The target is the phytanoyl-CoA dioxygenase PhyH from Chitinophaga skermanii.

Target sequence: MPAIYTRVECAQLMAAIEEATQNERFRRSNELFAIRRFLHEVPAAWGILNNAALQDVLASLSTGKLRPVKSIYFDKPGGSNWFVSYHHDLTISVTSRHDVPGFGPWTKKPGYFAVQPPLSYLQNIFTLRIHLDDTNEENGALRVVPSSHNKGLYRPETIDWTLETEDTCCVEAGGIMIMKPLLLHASGRTTNQASRRVIHIEFTTDTLPAPLTWEESL

Starting nanobody, numbered sequentially along the chain: QVQLVESGGGLVQPGGSLRLSCAASGIIFSPQSVGWYRQAPGKQRELVARSSRDSSTEYADSVKGRFTISRDNDKSTVYLQMNSLKPEDTAVYYCNIRLEFRLVPVFIDSWGQGTQVTVSS

A model of the two together, with the target as the first chain:
Amino acid sequence: MPAIYTRVECAQLMAAIEEATQNERFRRSNELFAIRRFLHEVPAAWGILNNAALQDVLASLSTGKLRPVKSIYFDKPGGSNWFVSYHHDLTISVTSRHDVPGFGPWTKKPGYFAVQPPLSYLQNIFTLRIHLDDTNEENGALRVVPSSHNKGLYRPETIDWTLETEDTCCVEAGGIMIMKPLLLHASGRTTNQASRRVIHIEFTTDTLPAPLTWEESL
Amino acid sequence: QVQLVESGGGLVQPGGSLRLSCAASGIIFSPQSVGWYRQAPGKQRELVARSSRDSSTEYADSVKGRFTISRDNDKSTVYLQMNSLKPEDTAVYYCNIRLEFRLVPVFIDSWGQGTQVTVSS
């Protein structure tokens, strides 16, 4: 697979992020910075992200048309000690709360809701993480438990490391990694001065049961 | 939804042959690395044979020369031809399909439910 994003495309993405977020959300501290609802908050980004290479990747994943349904930009500055222990990505973003069987618990977010759906919805999501910086062990690359997405709600505290393995997901700038929401993953602390900027996008072909609607349908 | 359905297992005498099949649905088959694993009671699941996207094959040392993996992308099916079977080959055999992209960390894989192979006199 050829490189997904060129240096020019990465620079264009960073410029779009800077222009759209000239306010306090961008680079206020040495801690993690995140833009939720990223494709809405940075509307120029999708046109850059949705190049021919991405379209080829998505066509390899599904016969149906995959569309973005959740997006987050993460900016972990150099020297940050931020980290996340092993977890699943258990929630989807919807426009409004409606008590539909199998959906819950609910969390109210600014302008939308997060909810845990039935597992079949999570199993039909593909997560692509687009790296704007070279990512390795020293700047907090994701660690994963391979195949763990096949084991349902796998509680991280029950991992038996004599049976499970751990991979570190090194990705060059302009590259991507591909995973499922139920894959157990963690991020480590940064041990160098390199930053880590990542765009996380979840894709699906699923429609939610009425009246639920994906918050980020493009 | 991805589904993998294995077939072809059963009871066979030492020296016999079996052909396992795994039919995939709900997935684009051709970019997948496809493989067979086995798990005997009390043992860890181990790789038996794998056919990568680039057509390269890999076999466990214990099965080289006896087992052959093949795939039919048009039928979305992977096969394992098992010849000269030994009692040590007794296990549940699992089909695994995993996306493979050069230089891309990909953690998209699926497993079948398994099919029992028993080699005994």

All structures here are computed models of target and binder, and the outcomes drawn from them are predictions rather than measurements.

## Variant 1: V106F

V106F, in the binder's CDR3, is predicted to weaken binding. The valine rests against target I178, whereas the phenylalanine variant cannot be placed reliably on the target. An aromatic ring may be too bulky here. The starting design remains the current lead.

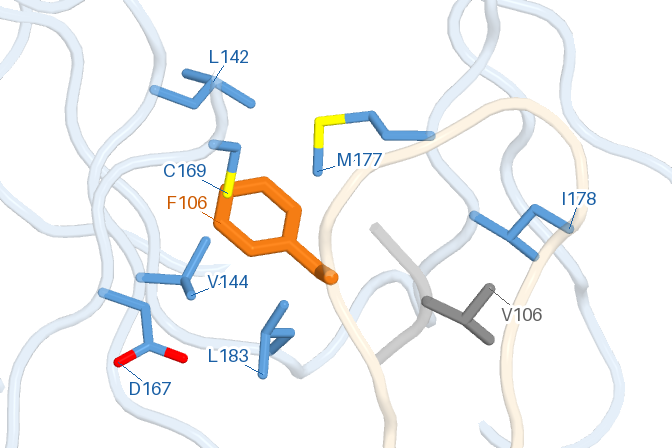
V106F laid onto the earlier pose, with the old side chain gray, the new one orange and target residues, including M177 and I178, blue. Only one of the repeated predictions is pictured each time, with dashes for its possible hydrogen bonds; some don't hold up in repeat predictions, and the text doesn't count them.

## Variant 2: I28P/R102P

I28P/R102P is predicted to stabilize the complex greatly and becomes the current lead. In CDR1, P28 keeps the isoleucine's contacts with target S60, S62 and T63 and adds L61. In CDR3, P102 settles against target M1, which the arginine only grazed.

Elsewhere, binder P31 now meets target S60, binder Q32 hydrogen-bonds to that serine's backbone, and binder I108 reaches target L61. Proline restricts the backbone and may hold both loops in favorable shapes, though neither replacement can be credited alone.

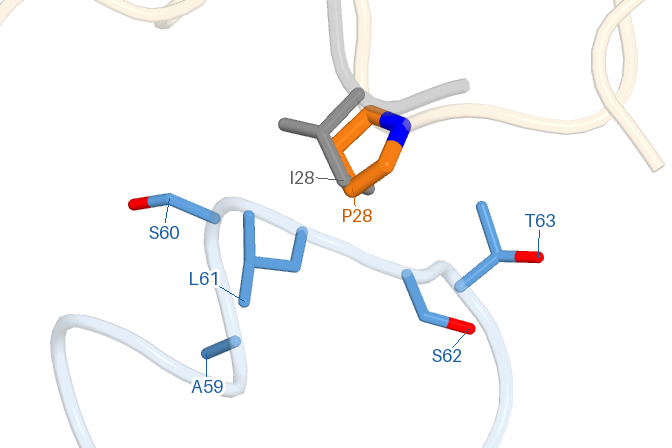
I28P beside target residues A59 through T63.

## Variant 3: G26H/P28T

G26H/P28T ranks far worse than the current lead. Binder G26 only brushes target T63, while P28 lies along target S60 through T63; with both replaced, no dependable pose emerges. Glycine and proline have unusual backbone preferences, so losing either could reshape CDR1.

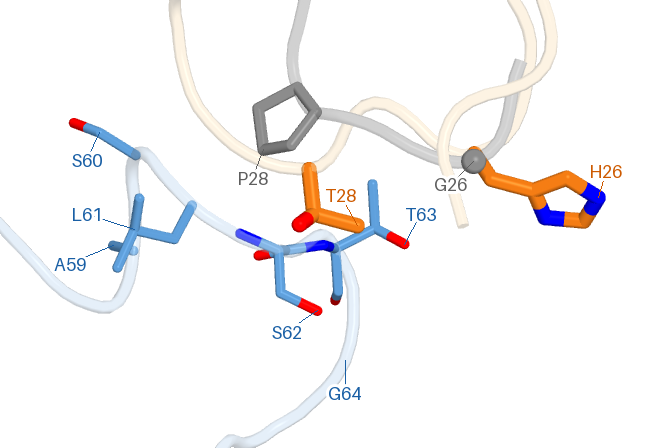
G26H/P28T superimposed on the earlier pose, near target A59 through G64.

## Variant 4: P28H/F107S

P28H/F107S is predicted to be very harmful, and the binder's placement becomes uncertain. Besides the CDR1 proline, it removes a CDR3 ring that sits against target V144, D167, C169, M177 and L183. A small, polar serine would probably cover this largely hydrophobic patch poorly, although the histidine may share the blame.

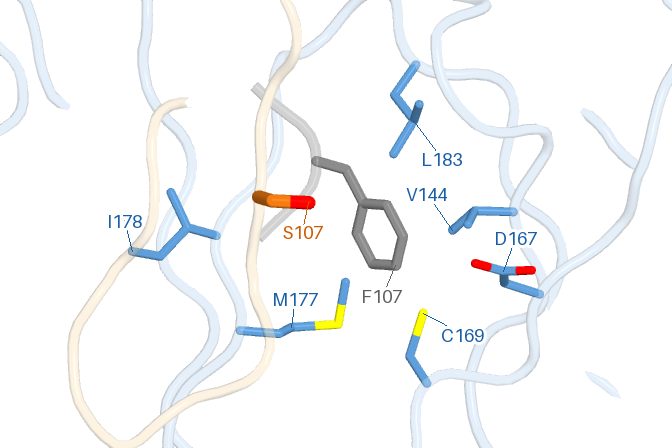
F107S on the earlier pose, among target V144, C169, M177 and L183.

## Variant 5: P28I/F107L

Binding is predicted to diminish sharply with P28I/F107L. The restored isoleucine gives up target L61. Binder L107 keeps the backbone hydrogen bond to target I178 but trades D167 for M179. Binder L99 and I108 also lose target S60 and L61, respectively, while binder L103 gains target M1. The loss may partly reflect looser packing around target S60 and L61.

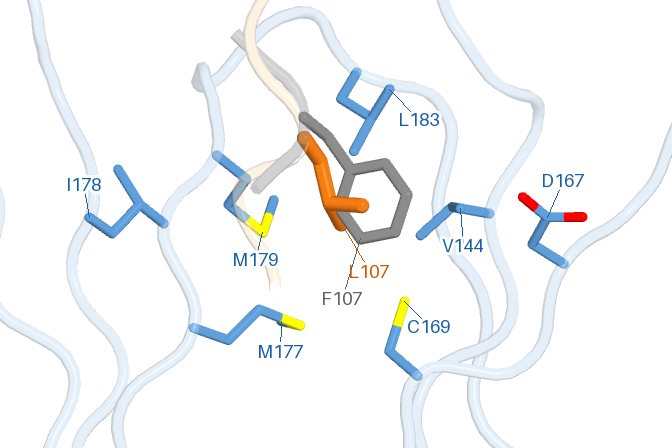
F107L with target V144, D167, M177 and M179.

## Variant 6: P102R/F107L

P102R/F107L is predicted to destabilize the complex. The arginine still contacts target M1, but L107 again exchanges target D167 for M179 and here also lacks the backbone bond to I178. Binder P105 loses target M177, and binder I108 loses target L61. A new salt bridge from binder R53 to target D56 apparently does not compensate.

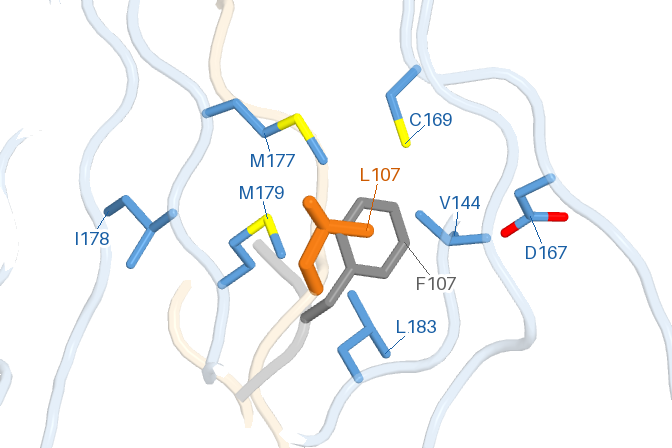
F107L facing target D167, I178, M179 and L183.

## Variant 7: G26L/P102F

G26L/P102F ranks far below the current lead. Large hydrophobic side chains replace the glycine near target T63 and the proline against target M1, and the model finds no convincing arrangement. Crowding or altered loop shape is plausible, but there are no new contacts to distinguish them.

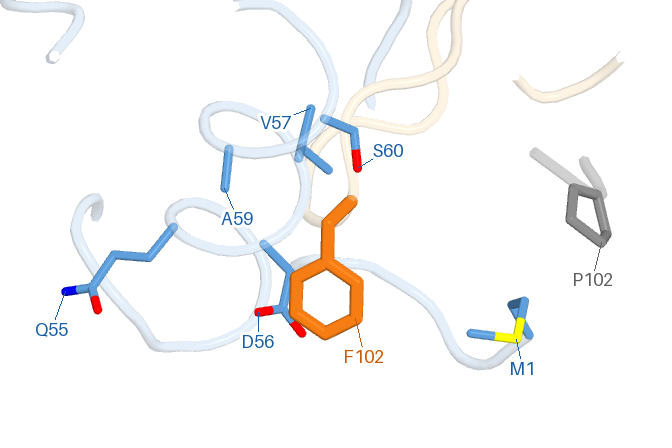
P102F overlaid on the earlier pose, near target M1, V57 and S60.

## Variant 8: D109L

D109L, in CDR3, is predicted to weaken binding severely. The aspartate side chain hydrogen-bonds to target S147, H149 and N150, and its backbone also bonds to the latter two. Leucine is similar in size but its side chain cannot form these bonds, which may explain why the variant has no reliable pose.

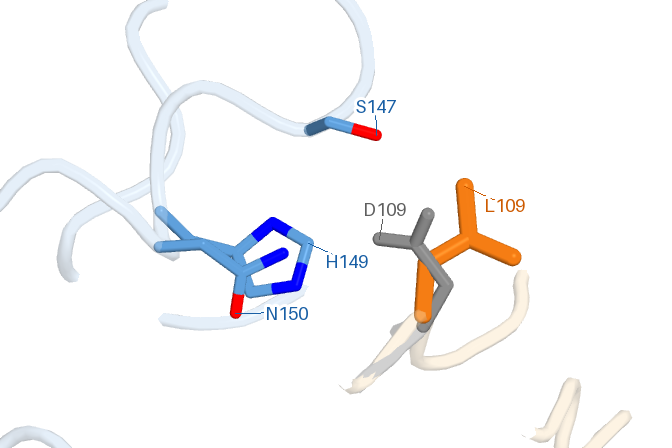
D109L placed on the earlier pose beside target S147, H149 and N150.

## Variant 9: D109S

With D109S, the complex is predicted to be strongly destabilized. The aspartate's hydrogen bonds give way to glancing contact with target H149 and N150. The binder shifts, and its F101, F107 and I108 lose target I178, D167 and L61, respectively. Polarity alone seems insufficient; the site probably needs the reach or charge of a carboxylate.

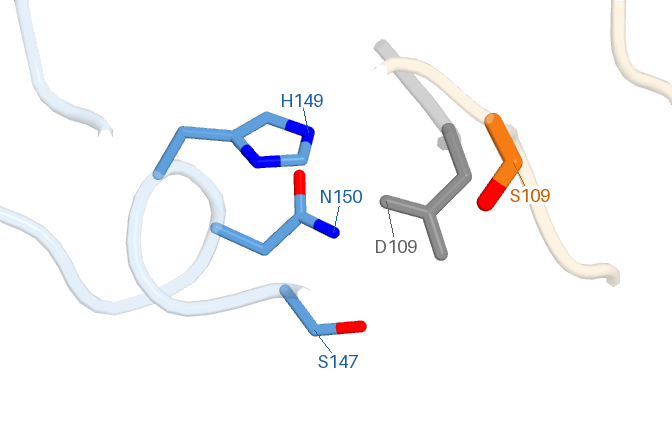
D109S next to target S147, H149 and N150.

## Variant 10: P28L/P102A

P28L/P102A is predicted to be highly harmful. It removes the prolines lying against target S60 through T63 and target M1, leaving no trustworthy pose. This fits a role for proline in shaping the loops, without showing which one matters more.

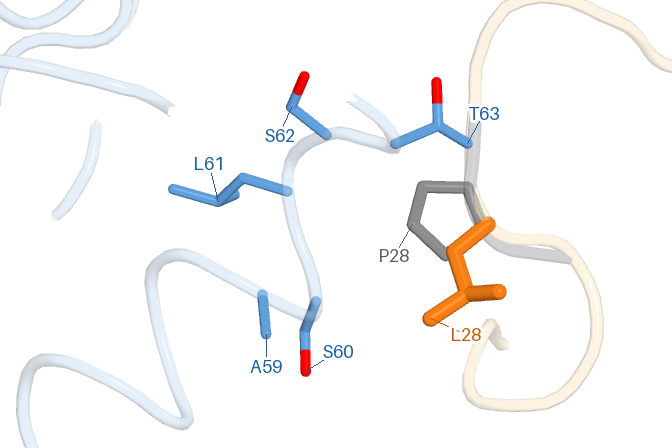
P28L set on the earlier pose alongside target A59 through T63.

## Variant 11: F101L

F101L, in CDR3, is predicted to strengthen binding and is carried into the current lead. The phenylalanine touches target V57 and I178, whereas leucine keeps only V57; binder I108 also loses target L61. These lost contacts do not explain the gain, though a smaller aliphatic side chain may fit more easily against the target helix.

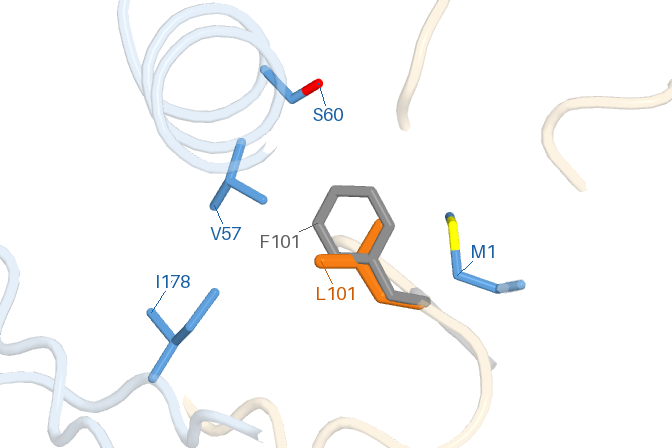
F101L amid target M1, V57, S60 and I178.

## Variant 12: L99E/I108V

L99E/I108V ranks much worse than the current lead, and its binding mode is unresolved. In CDR3, L99 normally covers target S60 and L61, and I108 lies on target F126, I178, M179 and K180. Burying a glutamate's charge could be costly, but its effect cannot be separated from that of shortening the isoleucine.

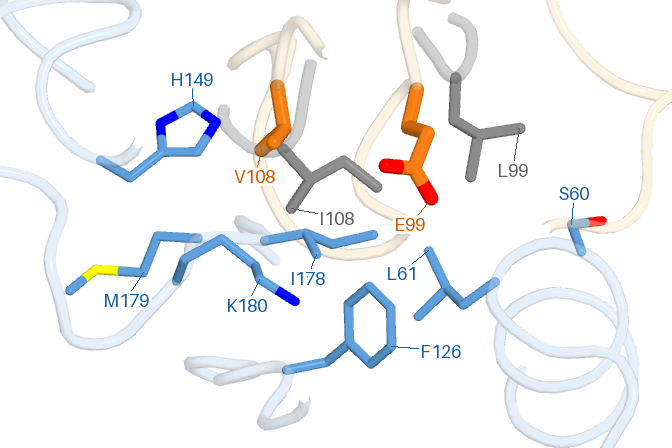
L99E/I108V mapped onto the earlier pose, with target S60, L61, F126 and K180.

## Variant 13: F107L

On its own, F107L is predicted to diminish binding greatly. Leucine retains target V144 and L183 and the backbone bond to I178, but loses P146, D167, C169 and M177. This isolated replacement suggests that hydrophobicity is not enough, and that the broad, flat ring suits this patch better.

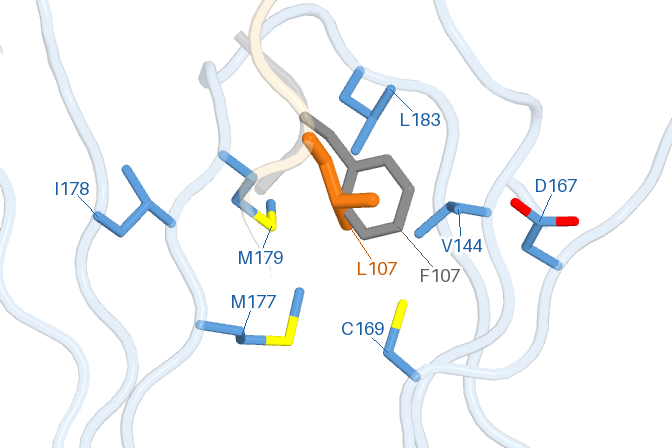
F107L against target V144, D167, C169, M177 and L183.

## Variant 14: P105A/F107L

P105A/F107L is predicted to be harmful. Binder A105 gives up target C169 and V171 but adds a backbone bond to I176, while binder L107 loses target V144, P146 and D167 and gains M179. Binder L103 newly meets target A3 and E172 and bonds to the I176 backbone, but binder P28, L101 and V106 shed contacts. The added backbone pairing may explain why the penalty is milder than for F107L alone.

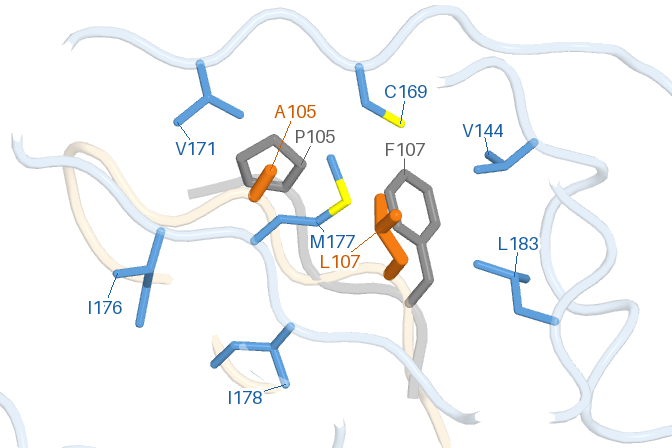
P105A/F107L with target C169, V171, I176 and I178.

## Variant 15: P31L/D109E

Weaker binding is predicted for P31L/D109E. In CDR1, leucine contacts target S60 as the proline does. The glutamate keeps both the backbone bonds and the side-chain bond to target S147, but its side chain no longer bonds to H149; binder P105 also loses target C169. The longer acid may fit less precisely, although P31L could contribute.

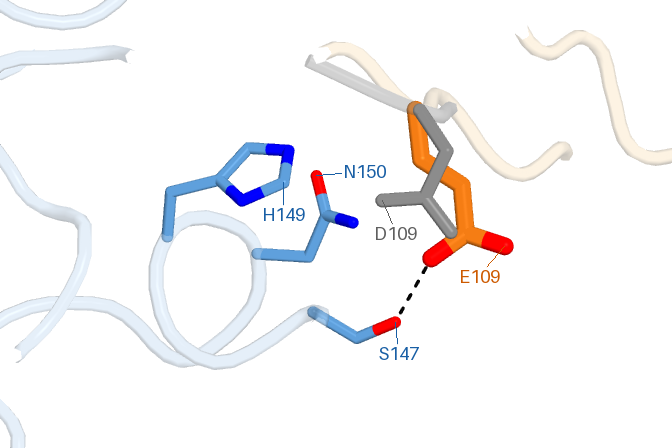
D109E near target S147, H149 and N150.

## Variant 16: V104P/D109R

V104P/D109R is predicted to destabilize the complex severely, with no credible pose. Binder V104 ordinarily rests on target strand residues I176 and I178, where proline might distort CDR3. Arginine puts a long, positive side chain in place of the short acid bonded to target S147 and H149. Either change could be responsible.

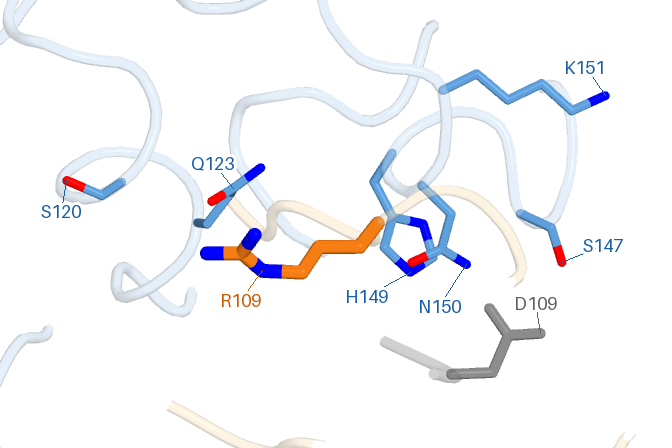
D109R laid over the earlier pose, near target Q123, S147, H149 and N150.

## Variant 17: I108F

I108F ranks worse than the current lead. The ring keeps the isoleucine's partners and adds target L61 and H149, while binder L103 and V104 gain target M1 and I4, respectively. However, binder Q32 loses its bond to target S60, and binder P105 leaves target C169 and V171. The extra bulk may displace better interactions elsewhere.

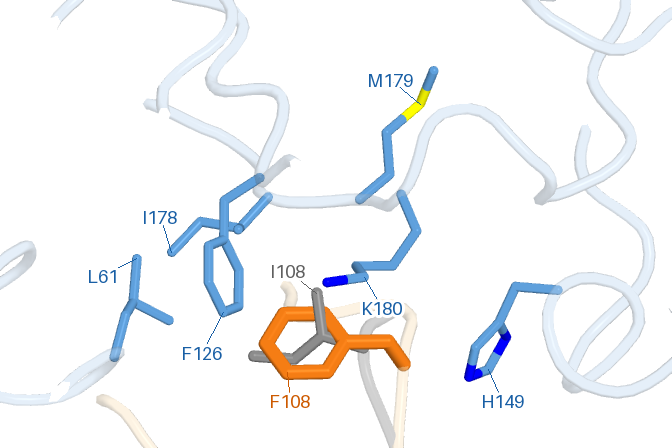
I108F among target L61, F126, H149 and K180.

## Variant 18: L103G/I108A

L103G/I108A is predicted to boost binding and becomes the current lead. In CDR3, L103 has no lasting target contact, and glycine only skims target M1. Binder A108 keeps target F126 and K180 while giving up I178 and M179. The contacts do not account for the improvement; greater loop freedom or reduced crowding might, but neither replacement is tested alone.

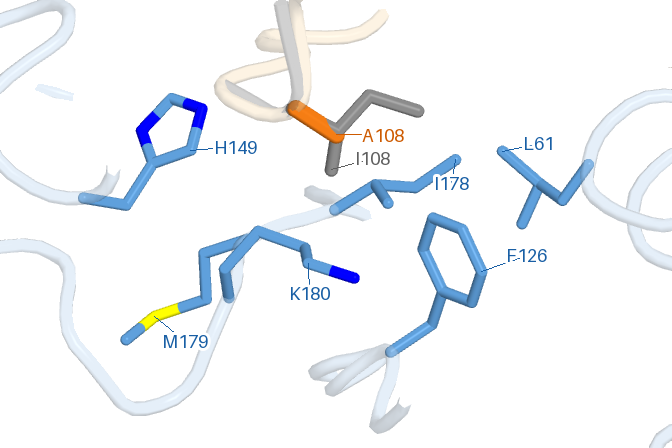
I108A beside target F126, I178, M179 and K180.

## What the predictions favor

The best design overall is variant 18, which carries I28P/F101L/R102P/L103G/I108A and ranks far better than the starting nanobody.

Final sequence: QVQLVESGGGLVQPGGSLRLSCAASGIPFSPQSVGWYRQAPGKQRELVARSSRDSSTEYADSVKGRFTISRDNDKSTVYLQMNSLKPEDTAVYYCNIRLELPGVPVFADSWGQGTQVTVSS

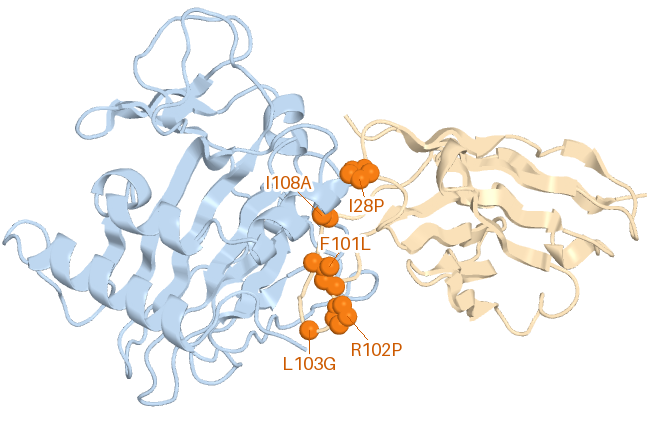
The final complex, with the target pale blue, the binder pale orange and side chains that differ from the start as orange spheres.

The predictions favor a CDR3 that runs along the target strand from I176 to M179. Binder P105 and F107 form backbone hydrogen bonds with target I178, and compact valines at binder positions 104 and 106 lie against it. The clearest side-chain preferences are phenylalanine at 107, spanning the target patch around V144, M177 and L183, and aspartate at 109, bonding to target S147, H149 and N150.

Around this core, the models favor prolines at binder positions 28 and 102, introduced as a pair, with binder P28, P31, Q32 and L99 gathered around target S60 and L61. Leucine is preferred to phenylalanine at 101, against target V57, and glycine at 103 is favored together with alanine at 108.

The predictions argue against phenylalanine at 106 or 108, a smaller side chain at 107 and replacing the aspartate at 109. Less directly, since the evidence comes from paired replacements, they discourage removing the prolines, enlarging G26 or placing a charge at 99. On this target, additional contacts do not reliably improve predicted binding, and several positions are better served by smaller side chains.